# Side-chain swaps in a nanobody against a CASTOR ACT domain-containing protein

The starting design was a 125-residue nanobody, modelled with CDR2 and CDR3 against a basic surface of helix, strand and loop on a CASTOR ACT domain-containing protein. All structures and binding outcomes here were predicted by computation, and none came from an assay.

Target sequence: MNPEDLLINAKAYLWKESFAIIKSDKIPNSAFCVIKDKDETTVIIDQNRLKDIPIKESEKNWKIITLDIIFPMDTIGILSKISGCLAEKGIPIMAISAYSRDHFLIRKNDTRRAVRALELIGITVS

Starting nanobody: DVQLVESGGGLVNPGGSLRLSCAASGRTISDYSMGWFRQAPGKEREFVVAIDNDGDTKDAVSLEGRFTISRDNAKNTVYLQINSLRPEDTAVYYCASANRPYYDVSGDESDYDYWGQGTLVTVSS

Computed backbone of the complex, before any changes:
């Protein structure tokens, strides 16, 4: 099945929280996502939950849209379709592919345009 | 059902100030962007100011910061503070609630699904 067919009538949801992307050596239990690579630890977390976290750098005012579809692991082109759709509107994203679902970080000021763009390709965003 | 009821309009002198209220029922406004719009006689309705669920605001640039929105979530009420009133501010002022929770602020009427009946503000010449 191609990615366009999977996205028609797909459901997504917008998280109520605004998030920060931070560099920190501490991994809080409330983190949405943690990436530990060879050079640093990146934490994505509700920006209202930064208390007592040692922060080296931060970028605030991100929103998350979760694509609420479980894809087979060998599904091809979902990320490409979504990122291409949003790039045509001039909307930068950060994408995170979890085990079952994809998540898209969008600047807070881009939220309406991003939701409209996803709806144009058949995705229902709640 | 969702209802928005504006109050606080009336006749004011130029240079004065006025505070409008919008009491909401049937929707918890703390989750939504809320906006104020106005319509002067013979004109199209225009955007004034909005506030989102994070407390961030957007205002119409042409209004030069004279209009301030605020919210009291415990009373489920939004307010519009209007300062340095001018005769051209004479209009019916409308409160509106956004189509979706957790959206950023918008000056576009099509992003709002519930509207109050309006309250008239008249600034004497």
């Amino acid at each position: 099945m191609n990615p366009e067919d999977l996205l028609i009538n797909a459901k997504a949801y917008l998280w109520k929280e605004s998030f920060a992307i931070i560099k920190s050596d501490k991994i809080p239990n409330s983190a949405f996502c943690v990436i530990k690579d060879k050079d640093e630890t990146t934490v994505i977390i509700d920006q209202n939950r930064l208390k007592d976290i040692p922060i080296k750098e931060s970028e605030k005012n991100w929103k998350i849209i979760t694509l609420d579809i479980i894809f087979p692991m060998d599904t091809i082109g979902i990320l490409s379709k979504i990122s291409g759709c949003l790039a045509e509107k001039g909307i930068p994203i950060m994408a995170i592919s979890a085990y079952s679902r994809d998540h898209f970080l969008i600047r807070k000021n881009d939220t309406r345009r991003a939701v409209r763009a996803l709806e144009l390709i058949g995705i229902t965003v709640s | 059902d969702v209802q928005l009821v504006e109050s606080g309009g009336g006749l004011v002198n130029p240079g004065g100030s006025l505070r409008l209220s919008c009491a909401a029922s049937g929707r918890t406004i703390s989750d939504y962007s809320m906006g104020w719009f106005r319509q002067a006689p013979g004109k199209e309705r225009e955007f004034v100011v909005a506030i989102d669920n994070d407390g961030d605001t957007k205002d119409a640039v042409s209004l030069e910061g004279r209009f301030t929105i605020s919210r009291d979530n415990a009373k489920n009420t939004v307010y519009l503070q209007i300062n340095s009133l001018r005769p051209e501010d004479t209009a019916v002022y409308y409160c509106a609630s956004a189509n979706r929770p957790y959206y950023d602020v918008s000056g576009d009427e099509s992003d709002y699904d519930y509207w109050g009946q309006g309250t008239l503000v008249t600034v004497s010449s």

Numbering is sequential along each chain, and residues belong to the binder unless assigned to the target. In CDR2, Asp52, Asp54 and Asp56 formed salt bridges with target Lys108. In CDR3, Asp104 paired with target Arg112, and Asp111 with target Arg112 and Arg116. Tyr103 lay against target Leu14, Thr111, Arg112 and Val115, while Arg100 hydrogen-bonded to the backbone of target Val125. Each swap was made on the working design, the best found up to that point.

## 1. p.Ser33Tyr in CDR1

Where p.Ser33Tyr was made, predicted affinity slipped. Ser33 had only grazed target Arg112, and the tyrosine variant could not be placed reliably on the target. The ring may have needed more room than the site offered.

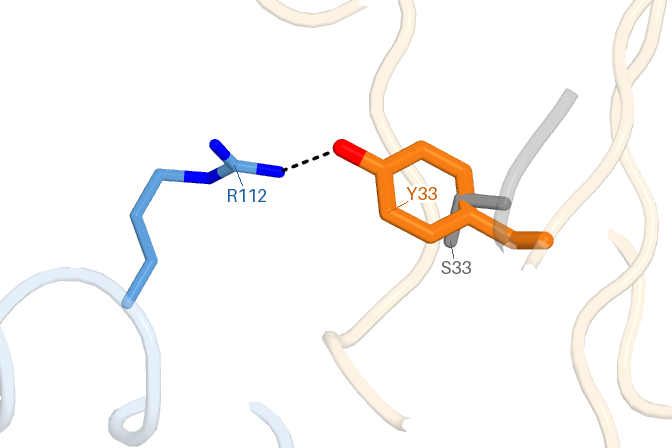
The p.Ser33Tyr swap beside target Arg112, with the old side chain gray, the new one orange and the target blue. Only one of the repeated predictions is pictured each time, with dashes for its possible hydrogen bonds; only those that persist from model to model count as bonds in the text.

## 2. p.Asp111Thr in CDR3

Against the working design, p.Asp111Thr likely lost on predicted binding. Asp111 had formed salt bridges with target Arg112 and Arg116, which neutral threonine cannot do. No dependable binding mode emerged, plausibly because that charge pairing had helped anchor the loop.

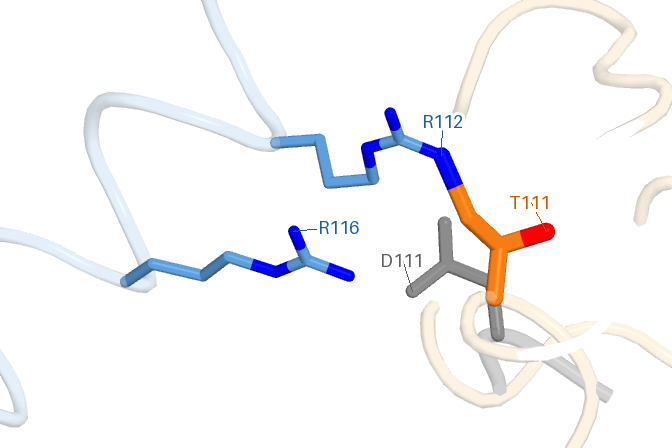
The p.Asp111Thr swap with target Arg112 and Arg116.

## 3. p.Tyr103Arg in CDR3

The prediction for p.Tyr103Arg was a setback. Tyr103 had covered target Leu14, Thr111, Arg112 and Val115, whereas the arginine variant's placement was uncertain. A positive charge probably suited neither this partly nonpolar patch nor its basic surroundings.

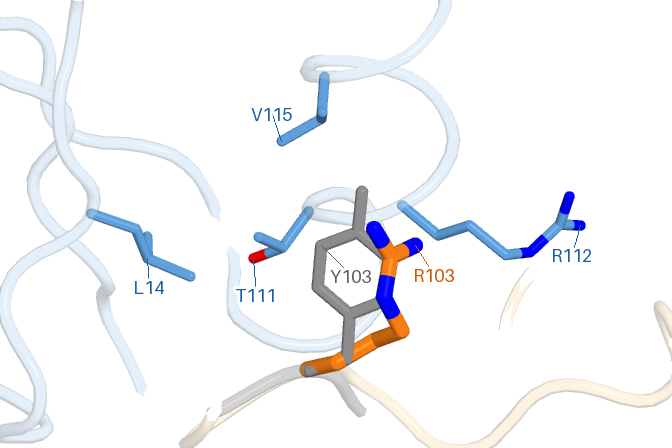
The p.Tyr103Arg swap with target Leu14, Thr111, Arg112 and Val115.

## 4. p.Ser106Trp in CDR3

Applying p.Ser106Trp yielded a binder computed to be equivalent to the working design. Ser106 had rested against target Arg112, but tryptophan found no lasting contact. Asp104 lost its bonds to that arginine while Asp108 gained a salt bridge to it, so the rearrangements may have cancelled out. Serine was retained.

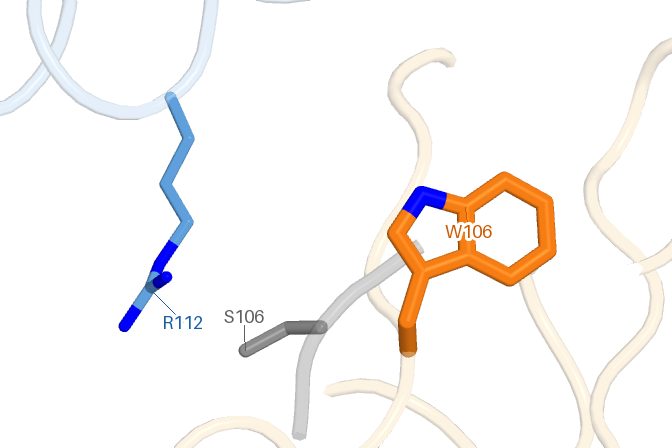
The p.Ser106Trp swap with target Arg112.

## 5. p.Tyr103Met in CDR3

With p.Tyr103Met, predicted affinity climbed. Methionine gave up target Leu14 but still lay against target Thr111, Arg112 and Val115. New hydrogen bonds joined the Tyr102 backbone to target Lys63, and Asp104 to the backbone of target Arg112. A flexible, nonpolar side chain may have let the loop settle more favorably. This became the working design.

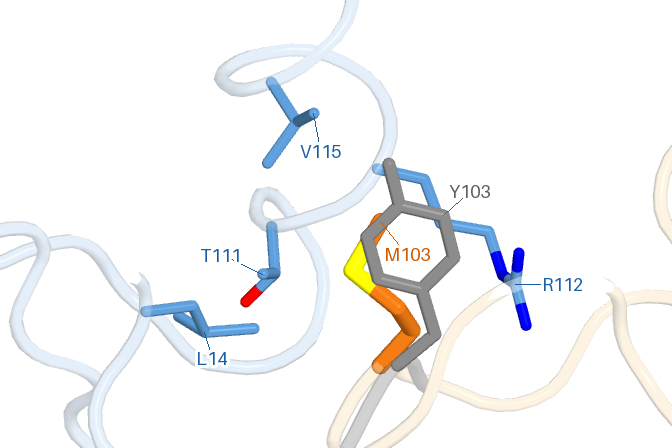
The p.Tyr103Met swap with target Leu14, Thr111, Arg112 and Val115.

## 6. p.Asn53Tyr in CDR2

Against the new working design, p.Asn53Tyr likely lost heavily on modelled binding. Asn53 had merely brushed target Lys16, and the variant gave no trustworthy complex. So faint a contact did not explain the loss, although added bulk might have disturbed the neighboring aspartates.

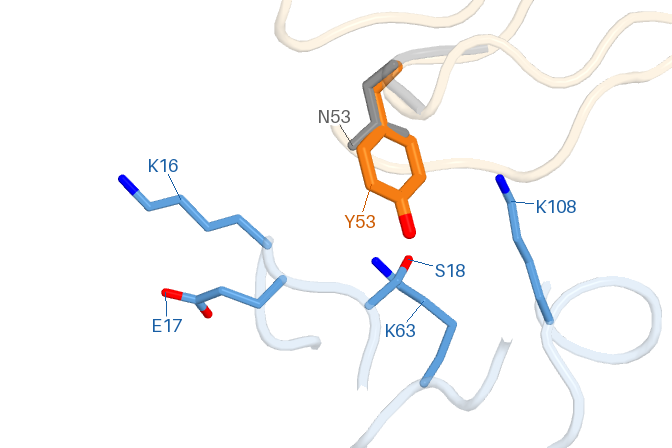
The p.Asn53Tyr variant laid onto the earlier design's pose, with target Lys16, Glu17, Ser18, Lys63 and Lys108.

## 7. p.Ser106Arg in CDR3

The computed result for p.Ser106Arg was a large setback. Serine had sat against target Arg112, and with arginine the nanobody had no well-defined position. Since tryptophan had been tolerated here, charge repulsion was a likelier cause than size.

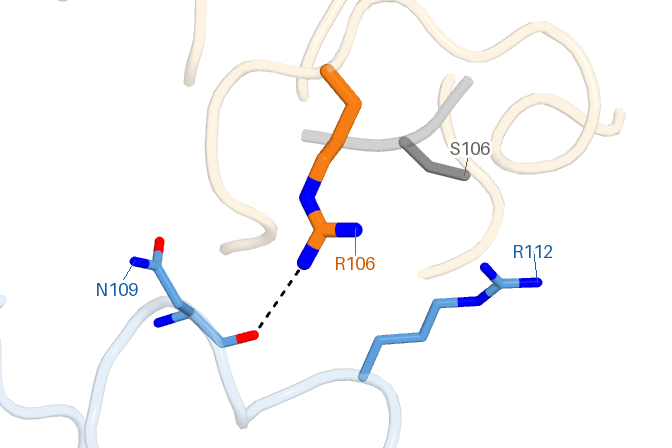
The p.Ser106Arg swap with target Asn109 and Arg112.

## 8. p.Arg100Pro in CDR3

Applying p.Arg100Pro yielded a binder predicted to be looser. In the working design, Arg100 formed a salt bridge with target Glu119 and a hydrogen bond to the backbone of target Val125. Proline can supply neither and also constrains the backbone, which may explain why the variant's placement was unresolved.

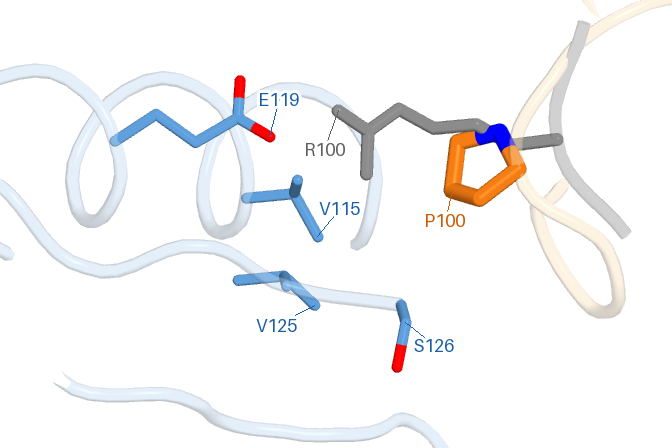
The p.Arg100Pro swap with target Val115, Glu119, Val125 and Ser126.

## 9. p.Ala98Met in CDR3

Where p.Ala98Met was made, predicted affinity was preserved. Ala98 had scarcely reached target Arg112, and methionine found no consistent partner. The Val105 backbone gained a hydrogen bond to that arginine as Asp104 loosened its contact with it. Nonpolar length apparently added little, and the swap was not kept.

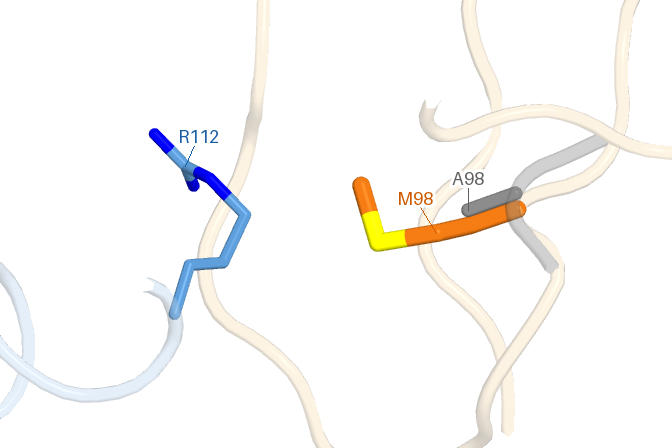
The p.Ala98Met swap with target Arg112.

## 10. p.Ala98Asp in CDR3

Against the working design, p.Ala98Asp likely won on predicted binding, and by a wide margin. Aspartate turned a marginal contact with target Arg112 into a salt bridge. Asp104 gave up its own bridge to that arginine, and Tyr102 its backbone hydrogen bond to target Lys63. Position 98 thus seemed the better place from which to meet the charge, and the swap was carried forward.

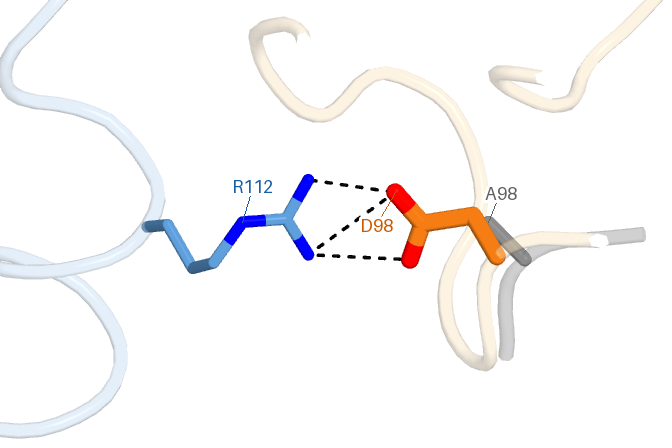
The p.Ala98Asp swap with target Arg112.

## 11. p.Asp111His in CDR3

The modelled outcome of p.Asp111His was a setback. Histidine still leaned on target Arg112 but lost the salt bridges to it and to target Arg116. Together with the threonine result, this suggested that the position needed negative charge.

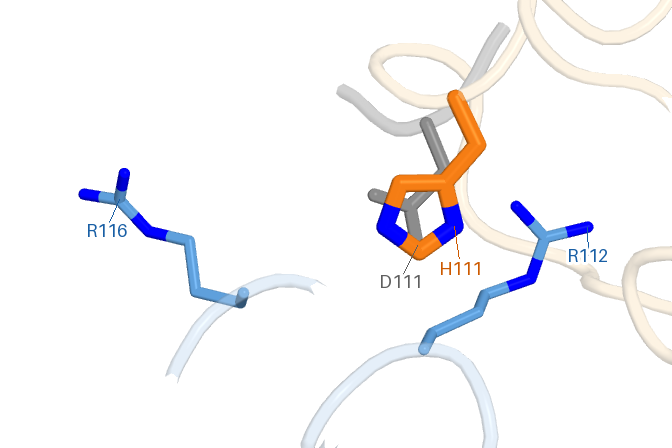
The p.Asp111His swap with target Arg112 and Arg116.

## 12. p.Asp56Asn in CDR2

Applying p.Asp56Asn yielded a binder expected to be tighter. The salt bridge from Asp56 to target Lys108 gave way to faint contact with target Asn61 and Lys108. Asp52 also traded its bridge for packing, while Asn53 and the Tyr102 backbone gained hydrogen bonds to the lysine. Thinning the crowded acidic cluster may have permitted this arrangement. The swap joined the working design.

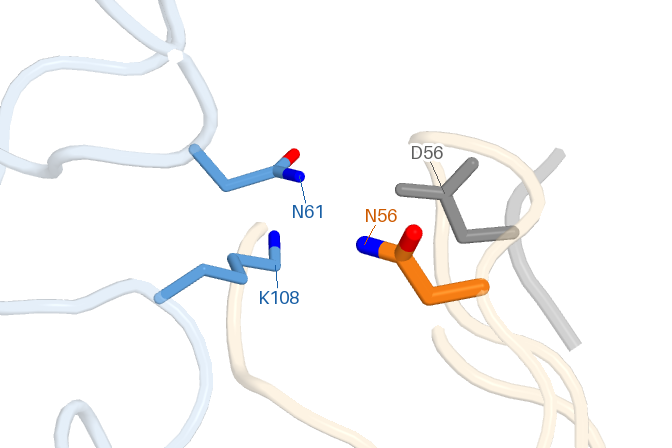
The p.Asp56Asn swap with target Asn61 and Lys108.

## 13. p.Asn53Tyr in the altered CDR2

When p.Asn53Tyr was made on this background, predicted affinity fell steeply. Tyrosine hydrogen-bonded to target Ser18 and Lys63, but only packed against target Lys108, to which asparagine had hydrogen-bonded. The Tyr102 and Met103 backbones also lost their bonds to that lysine. A restored Asp52 salt bridge apparently could not make up for the disrupted network.

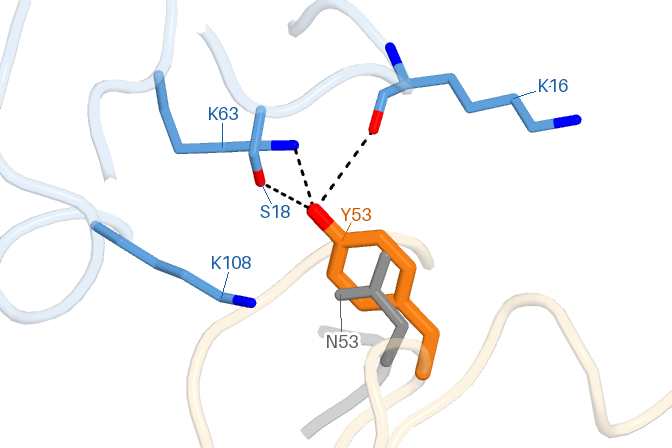
The p.Asn53Tyr swap with target Lys16, Ser18, Lys63 and Lys108.

## 14. p.Ser33Glu in CDR1

Against the working design, p.Ser33Glu likely lost on computed binding. Glutamate formed a salt bridge with target Arg112, which serine had hardly touched, but Asp111 lost its bridge to the same residue. Like tyrosine, the longer side chain may have intruded on an already well-arranged site.

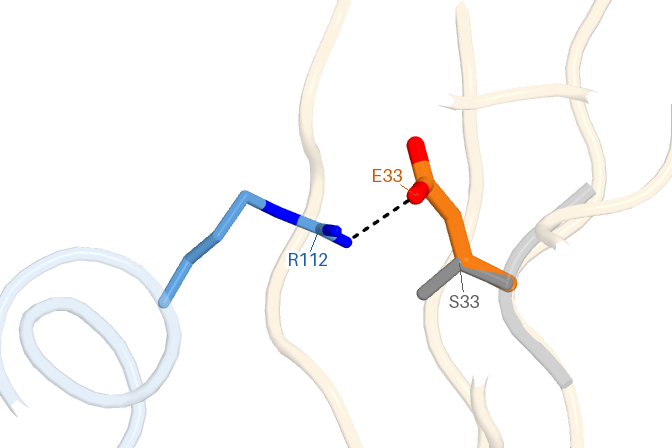
The p.Ser33Glu swap with target Arg112.

## 15. p.Asp98Pro in CDR3

The prediction for p.Asp98Pro was a severe setback. The carboxylate that had paired with target Arg112 was removed, and no reliable complex was obtained. This supported the value of that salt bridge, although proline may also have distorted the base of the loop.

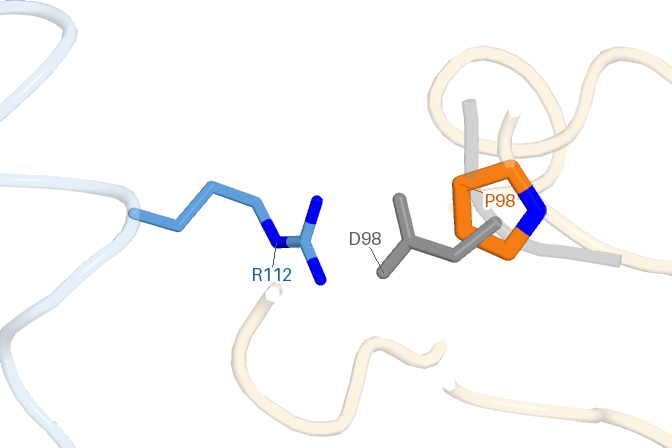
The p.Asp98Pro variant laid onto the earlier design's pose, with target Arg112.

## 16. p.Tyr102Leu in CDR3

Applying p.Tyr102Leu yielded a binder predicted to match the working design. Leucine kept the contact with target Lys16 and the backbone hydrogen bond to target Lys108, and also reached target Leu14. Asp31 gained a salt bridge to target Lys16, while Met103 lost its backbone bond to target Lys108. The aromatic ring appeared dispensable, but the swap was not adopted.

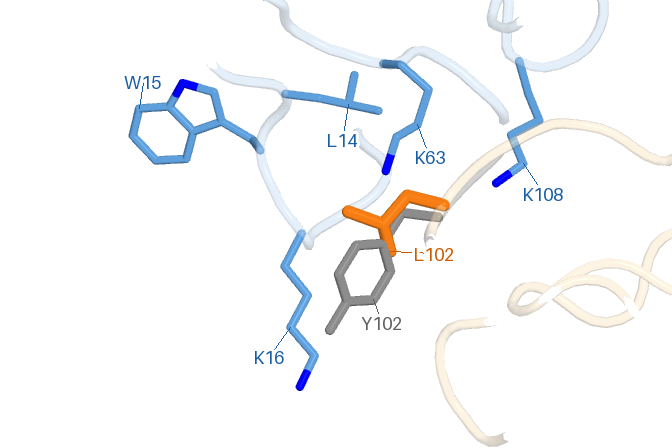
The p.Tyr102Leu swap with target Leu14, Trp15, Lys16, Lys63 and Lys108.

## The final design and the target's preferences

The best design was design 12, carrying p.Asp56Asn + p.Ala98Asp + p.Tyr103Met. It was predicted to bind far better than the starting design, with a confidently modelled interface.

Final nanobody: DVQLVESGGGLVNPGGSLRLSCAASGRTISDYSMGWFRQAPGKEREFVVAIDNDGNTKDAVSLEGRFTISRDNAKNTVYLQINSLRPEDTAVYYCASDNRPYMDVSGDESDYDYWGQGTLVTVSS

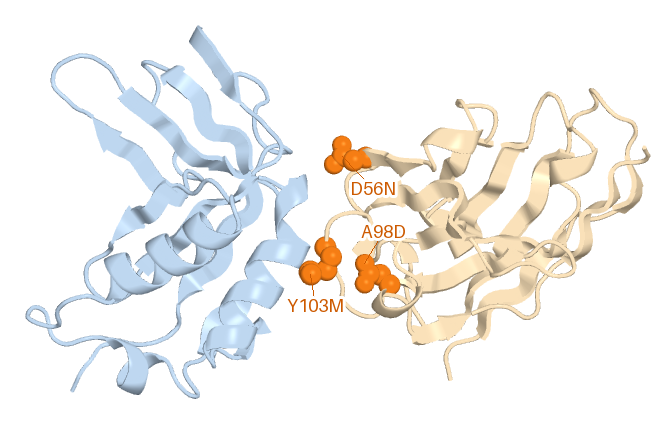
The final complex, with the target pale blue, the binder pale orange and the side chains that differ from the start as orange spheres.

The predictions favored a binder organized around target Arg112 and Lys108. The arginine was best met by carboxylates at positions 98 and 111, the latter also serving target Arg116. The lysine was best held by a mixed network: a salt bridge from Asp54, and hydrogen bonds from Asn53 and the backbone at 102 and 103, with neutral asparagine preferred at 56. Methionine at 103 suited the patch around target Thr111 and Val115, Arg100 complemented target Glu119 and the Val125 backbone, and position 102 accepted tyrosine or leucine.

The predictions disfavored arginine at 103 or 106, tyrosine at 53, the larger side chains tried at 33, proline at 98 or 100, and loss of the acid at 111. Although the target surface was basic, negative charge on the binder was favored only in particular places: at 98 and 111, but not at 33 or 56.